Biochemist: A glutamate on a helix of MazF, an mRNA interferase from Nocardia, meets one of the heavy-chain loops of this antibody Fv.

The target sequence is: MTEPAAQGELWRVRTPSGQEFSVIIVDSDAVTRLRPTVLCALVREARDVPPSLELLTVRLPGDYVIAIHELAALPKEYFVARQARLAEGSLEEVKIALRARFDL

The starting Fv is: VH: EVQLVESGGGLVKPGGSLRLSCAASGFTFSSYFMHWVRQTPEKRLEWVATISPGGGITYFPDSVKGRFTISRDNAKNSLYLQMNSLRAEDTAVYYCARENTERGGRGVSTLDVWGQGTTVTVSS VL: DIVMTQTPLSLSVTPGQPASISCKSSQRLVDIEGDNLLNWYLQKPGQSPQLLIYYASNRESGVPDRFSGSGSGTDFTLKISRVEAEDVGVYYCMQVKQLPWTFGGGTKVEIK

The two are predicted to dock like this:
Amino acid sequence: MTEPAAQGELWRVRTPSGQEFSVIIVDSDAVTRLRPTVLCALVREARDVPPSLELLTVRLPGDYVIAIHELAALPKEYFVARQARLAEGSLEEVKIALRARFDL
Amino acid sequence: EVQLVESGGGLVKPGGSLRLSCAASGFTFSSYFMHWVRQTPEKRLEWVATISPGGGITYFPDSVKGRFTISRDNAKNSLYLQMNSLRAEDTAVYYCARENTERGGRGVSTLDVWGQGTTVTVSS
Amino acid sequence: DIVMTQTPLSLSVTPGQPASISCKSSQRLVDIEGDNLLNWYLQKPGQSPQLLIYYASNRESGVPDRFSGSGSGTDFTLKISRVEAEDVGVYYCMQVKQLPWTFGGGTKVEIK
């Protein structure tokens, strides 16, 4: 049995509408473990992200991106399966994009 | 031993109701998405309901939405399907099934354990 | 909804001969990790379905190696290299990419 535990985890989620898609946990480890909801960035196909928002994306293999402009707080009950965890370099890019989004 | 045992099937007239139960044993029931899948007399399989581990989220196809309710009692290791406004096309063997989401540290989705099924017949 | 089409509807196989079952989906079943979200089940006579192959090509524990799965995208195949009497039953493919999860119509395998 696994549940969301750490920043940078890639998860498949299942929403109330029955759609399944991938997300990246962006909350810190401590917040992720303590809260019933977890702040995540959506994973999108690169072609689906407008060029004006490319600064707020982090590239993944296979023409996918982490869309830092699409953040959602998701209940842990949506989390179906952990798929991977980001490499440290990609996680640093996520942190950079988060700072850019929030002007920090 | 991981086991699922369904009960509550029977003969019912159109418009009637039945409540199916599924008793789980041999695993941590509260950690799993659980499902109901039915098999028609023509041997076609149809997914009919899903419930999240905590019971807070339920899912249904359009064919049963609004008529069926899925619930669970994690303290009793039990899964339920309340079927209302039954129609002839609901006639089937109903299986409960466990969704396993891990294989060797890898996130996958399988219905890896099924019960023996309970038969629901909707007939005048 | 993703429509799953299985062929053939039935097979009669001489013991020891190979069998091949096709499953086609109306949409691509590949996810972000490159996995094909298609599972195969066998329902033996009088039994409930049992998992054989997950994610197109991975054998479930305890499944004999004469069963193999292949394919990607929308076209998938289950092969039995040498059919045995215990392999009799109905085989189903199932997509797990999205709800509603949908099954193929089934392929009945018999020994002649």

How should I read the substitutions?

Structural biologist: Every structure and outcome here is a prediction, with no binding measurement behind it. Antibody residues carry H: or L: and are numbered sequentially along each chain. Target residues, like that glutamate, E77, have no prefix. Each variant is compared with the parent sequence, the best design so far.

Biochemist: What about S to K at position H:52 with G to K at position H:54?

Structural biologist: H:S52 hydrogen-bonds to E77 and rests against it, while H:G54 only grazes it. The pair is predicted to destabilize the complex. No reliable pose emerges. Despite their complementary charge, the lysines may be too long for this spot, though neither can be blamed alone.

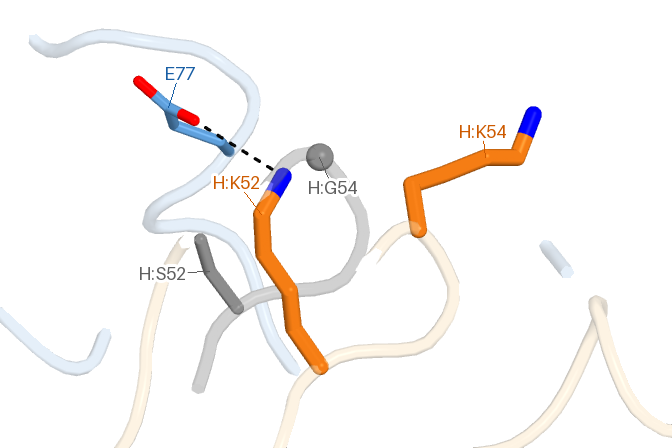
S to K at position H:52 and G to K at position H:54 near E77, with old side chains gray, new ones orange and target residues blue. In every panel, a dashed line is a polar contact in that particular model; the text goes by what most predictions agree on, which may be fewer bonds.

Biochemist: And G to N at position H:107?

Structural biologist: H:G107 makes a main-chain hydrogen bond with the backbone of R82. Asparagine is predicted to destabilize the complex. Its contacts are uncertain, but such a close backbone approach probably leaves little room for a side chain.

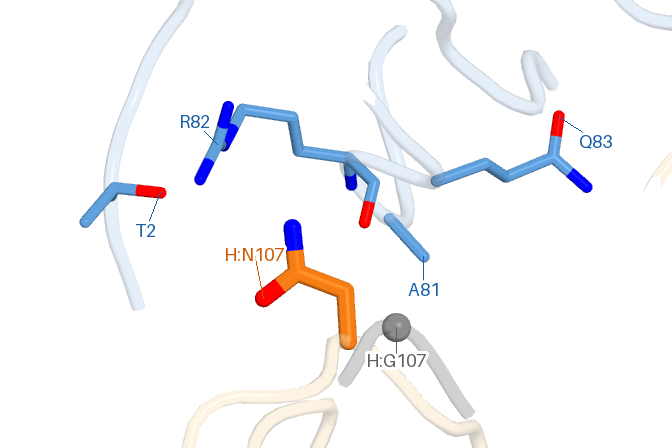
G to N at position H:107, with target T2, A81, R82 and Q83.

Biochemist: How does I to K at position H:57 fare?

Structural biologist: H:I57 lies against P16, E77 and Y78. This substitution is predicted to destabilize the complex, and the Fv has no dependable placement. The proline and tyrosine rings likely prefer a nonpolar neighbor, even with a glutamate nearby.

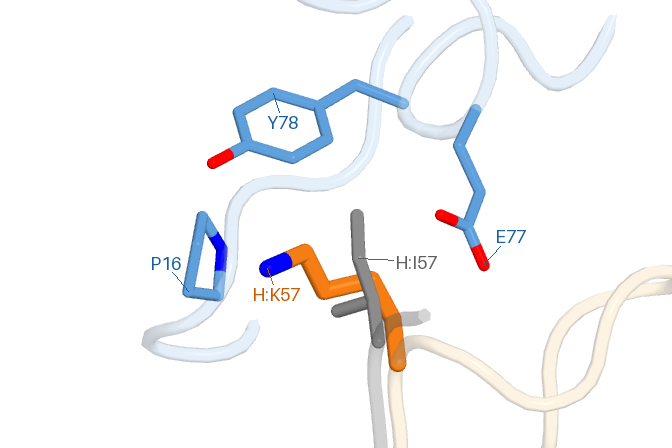
I to K at position H:57, with target P16, E77 and Y78.

Biochemist: What about Y to K at position H:59?

Structural biologist: H:Y59 covers R14, T15, P16 and G18 and hydrogen-bonds to the R14 backbone. Lysine is predicted to destabilize the complex. Without a trustworthy pose, I can only infer that losing the ring and placing a positive charge beside R14 are costly.

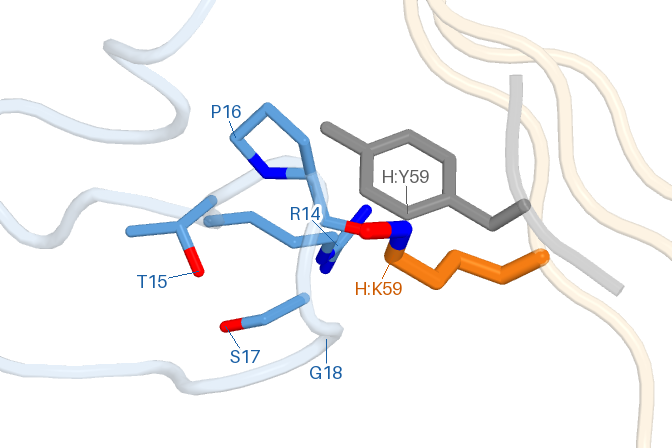
Y to K at position H:59, with target R14 through G18.

Biochemist: Suppose E to K at position H:99 comes with S to R at position H:109?

Structural biologist: H:E99 forms a salt bridge with R14, and H:S109 hydrogen-bonds to R12. Together the substitutions are predicted to destabilize the complex. The binding geometry is unresolved. Repulsion from the target's arginines is plausible, but the two effects cannot be separated.

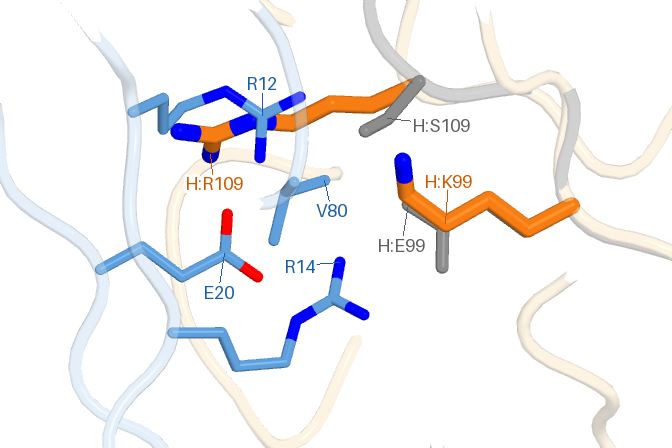
E to K at position H:99 and S to R at position H:109, overlaid on the parent's pose, with target R12, R14, E20 and V80.

Biochemist: And E to Q at position H:102 with G to W at position H:107?

Structural biologist: H:E102 brushes M1 and T2, and H:G107 has its backbone bond to R82. This variant is predicted to destabilize the complex, so the starting Fv remains the parent sequence. No convincing pose appears. Given the asparagine result I suspect the bulky tryptophan, although the glutamine may contribute.

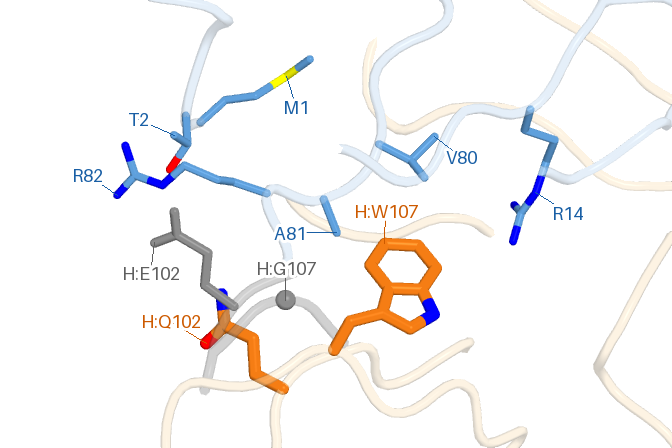
E to Q at position H:102 and G to W at position H:107, with target M1, T2, R14 and V80 through R82.

Biochemist: In the light chain, what does E to T at position L:33 do?

Structural biologist: L:E33 sits against Q83. Threonine is predicted to stabilize the complex and enters the parent sequence. It touches the same glutamine, so the contacts do not explain the gain. Perhaps a compact, uncharged side chain is easier to shield from water.

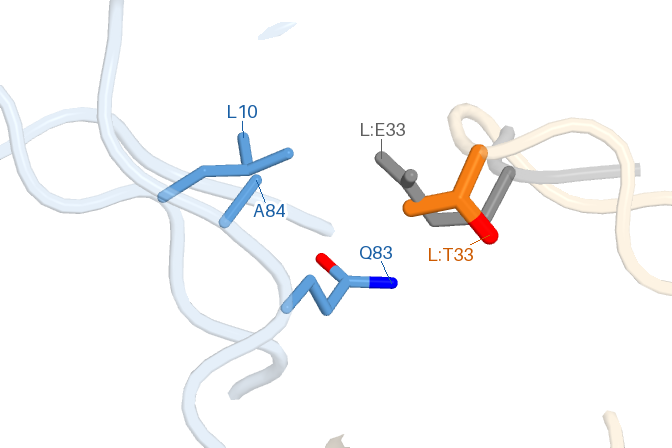
E to T at position L:33, with target L10, Q83 and A84.

Biochemist: What about F to Y at position H:33 with S to T at position H:52?

Structural biologist: H:F33 leans on V80, while H:S52 has no consistent target contact in this parent. The combination is predicted to stabilize the complex, and both are carried forward. H:Y33 hydrogen-bonds to the E77 backbone, and H:T52 both touches E77 and hydrogen-bonds to it. H:Y59 gains a bond to the T15 backbone, while the H:E99 salt bridge to R14 and the H:T101 packing against V80 disappear. Better engagement of E77 may outweigh those losses, but neither substitution earns the credit alone.

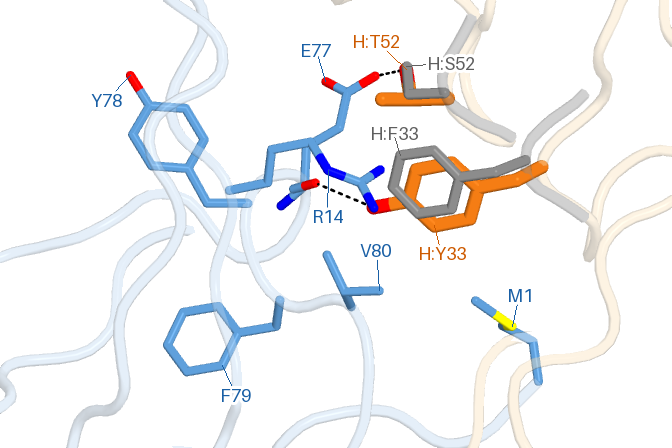
F to Y at position H:33 and S to T at position H:52, with target M1, R14 and E77 through V80.

Biochemist: And T to Q at position H:50?

Structural biologist: H:T50 hardly reaches R14. Glutamine is predicted to destabilize the complex. It does lie against R14 and hydrogen-bond to it, and the H:E99 salt bridge and H:T101 packing return. However, H:Y59, while gaining contact with S17, loses its packing against R14 and its bonds to the R14 and T15 backbone. The tyrosine's hold seems worth more than what replaces it.

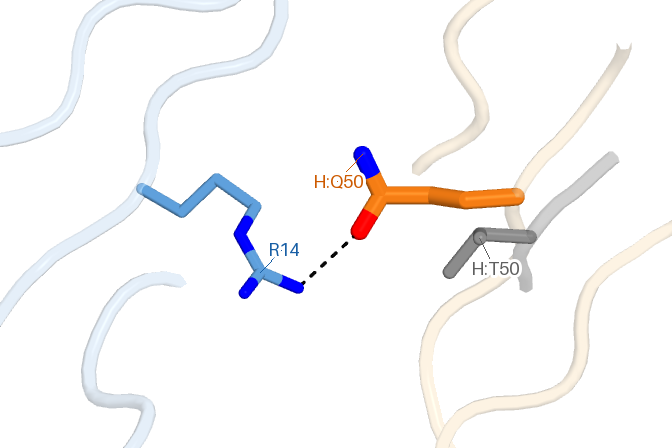
T to Q at position H:50, with target R14.

Biochemist: How about T to V at position L:33?

Structural biologist: L:T33 rests on Q83. Valine is predicted to stabilize the complex, giving a new parent sequence. Its partner is still Q83. Replacing a hydroxyl with a methyl keeps nearly the same shape, which suggests this spot prefers a nonpolar surface.

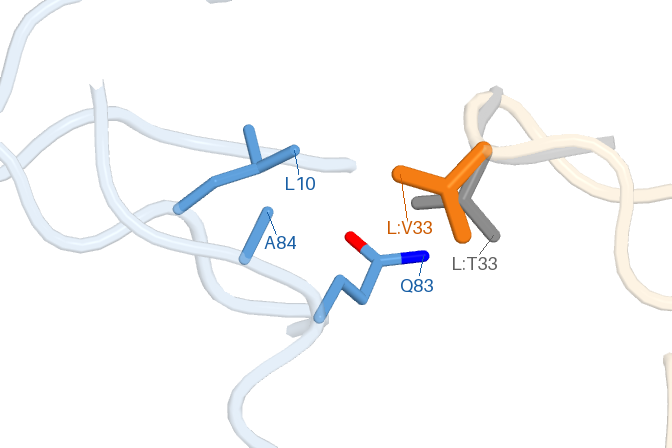
T to V at position L:33, with target L10, Q83 and A84.

Biochemist: What of S to N at position H:31 with V to I at position H:108?

Structural biologist: H:S31 contacts M1, and H:V108 skims A81. Predicted stability is about unchanged, so the parent sequence stays. H:N31 makes a backbone-to-backbone hydrogen bond with M1, and H:I108 finds no lasting partner. Both side chains may be peripheral.

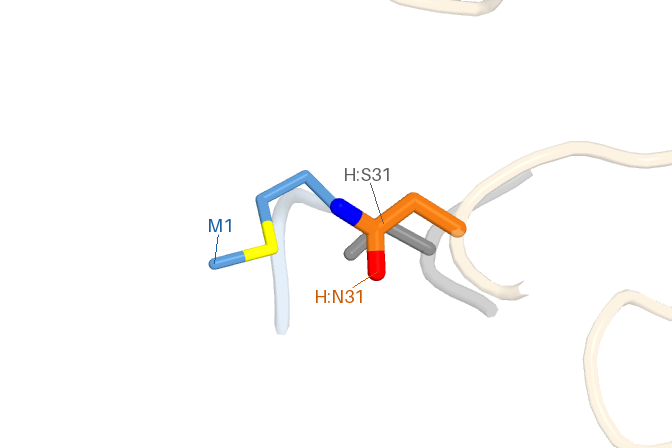
S to N at position H:31, with target M1.

Biochemist: And G to A at position H:107 with V to L at position L:33?

Structural biologist: H:G107 bonds to the R82 backbone, and L:V33 touches Q83. This pair is predicted to destabilize the complex severely. H:A107 contacts A81 and Q83 but loses the backbone bond, while L:L33 still meets Q83. H:Y33 picks up V80, but H:Y59 loses its T15 bond and L:I32 its contact with S22. Even a methyl may push the loop off the target strand, though the larger leucine could share the blame.

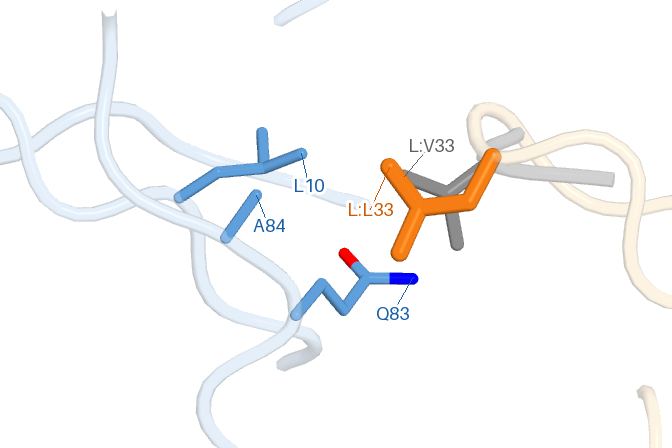
V to L at position L:33, with target L10, Q83 and A84.

Biochemist: What happens with I to L at position H:57 and G to L at position H:107?

Structural biologist: H:I57 covers P16, E77 and Y78, and H:G107 pairs with R82. The variant is predicted to destabilize the complex greatly, leaving no credible pose. Every variant lacking this glycine fares worse, which points to crowding there, but the leucine at H:57 is not assessed alone.

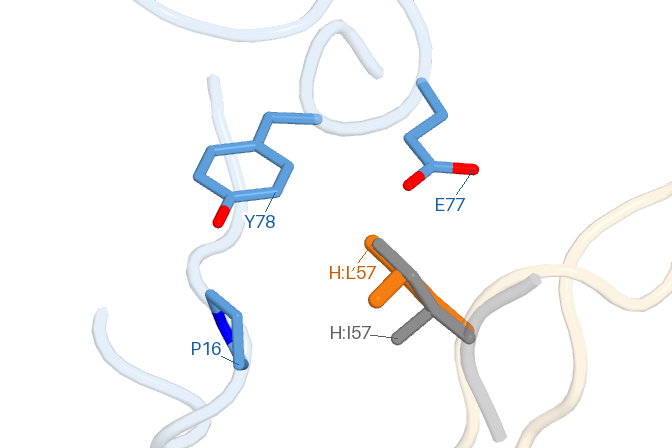
I to L at position H:57, with target P16, E77 and Y78.

Biochemist: And I to V at position L:32?

Structural biologist: L:I32 nestles among L10, S22, V43 and Y64. Shortening it is predicted to destabilize the complex. Valine keeps the other partners but no longer reaches S22, so it probably underfills this mostly hydrophobic patch.

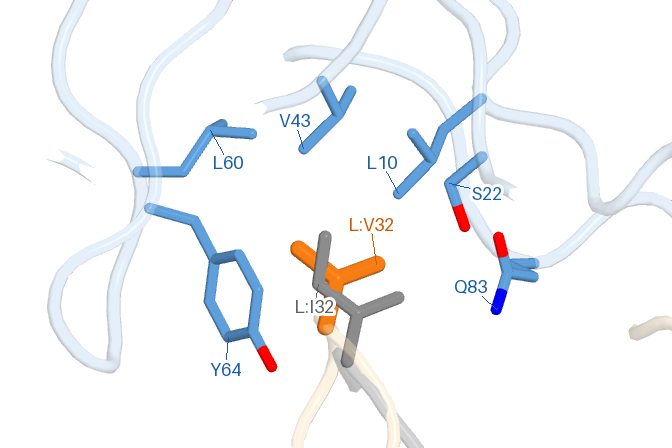
I to V at position L:32, with target L10, S22, V43, L60, Y64 and Q83.

Biochemist: What about I to M at position H:57?

Structural biologist: H:I57 still lies on P16, E77 and Y78. Methionine is predicted to leave the complex about as stable as before, and is not kept. It meets the same residues, although H:Y59 loses its bond to the R14 backbone. A flexible nonpolar chain apparently fits too.

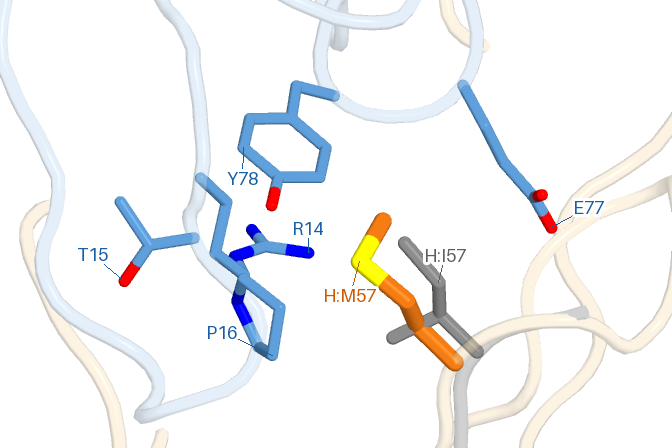
I to M at position H:57, with target R14, T15, P16, E77 and Y78.

Biochemist: Which design is best overall?

Structural biologist: The one with F to Y at position H:33, S to T at position H:52 and E to V at position L:33. Together these are predicted to stabilize the complex greatly relative to the start, with moderate confidence in the modelled interface.

Its sequence is: VH: EVQLVESGGGLVKPGGSLRLSCAASGFTFSSYYMHWVRQTPEKRLEWVATITPGGGITYFPDSVKGRFTISRDNAKNSLYLQMNSLRAEDTAVYYCARENTERGGRGVSTLDVWGQGTTVTVSS VL: DIVMTQTPLSLSVTPGQPASISCKSSQRLVDIVGDNLLNWYLQKPGQSPQLLIYYASNRESGVPDRFSGSGSGTDFTLKISRVEAEDVGVYYCMQVKQLPWTFGGGTKVEIK

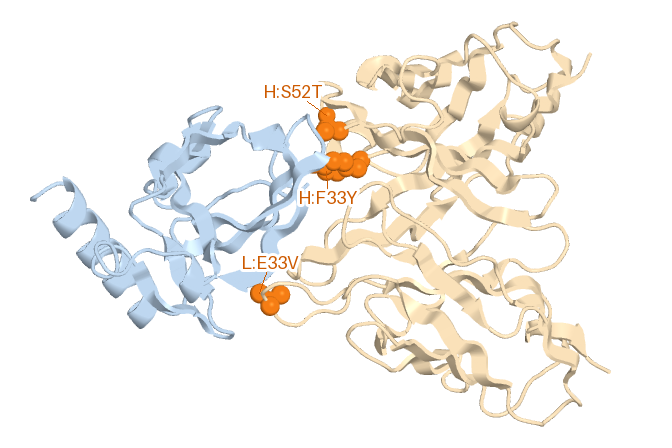
The whole final complex, with the target pale blue, the Fv pale orange and side chains that differ from the start as orange spheres.

Biochemist: So what does this target want from a binder?

Structural biologist: The predictions favor glycine at H:107 for backbone pairing with R82, tyrosine at H:59 along R14 to G18, and isoleucine or methionine at H:57 over P16 and Y78. Near E77 they favor the hydroxyl-bearing pair H:Y33 and H:T52, although only the threonine's bond persists in the final model. H:S109 keeps its hydrogen bond to R12. In the light chain, they favor isoleucine at L:32 to fill the patch around L10, V43 and Y64, and a small uncharged residue at L:33, with valine ahead of threonine.

They argue against adding lysine or arginine at the heavy-chain positions tried, putting a side chain at H:107, shrinking L:I32, or gaining contacts with R14 at the expense of H:Y59.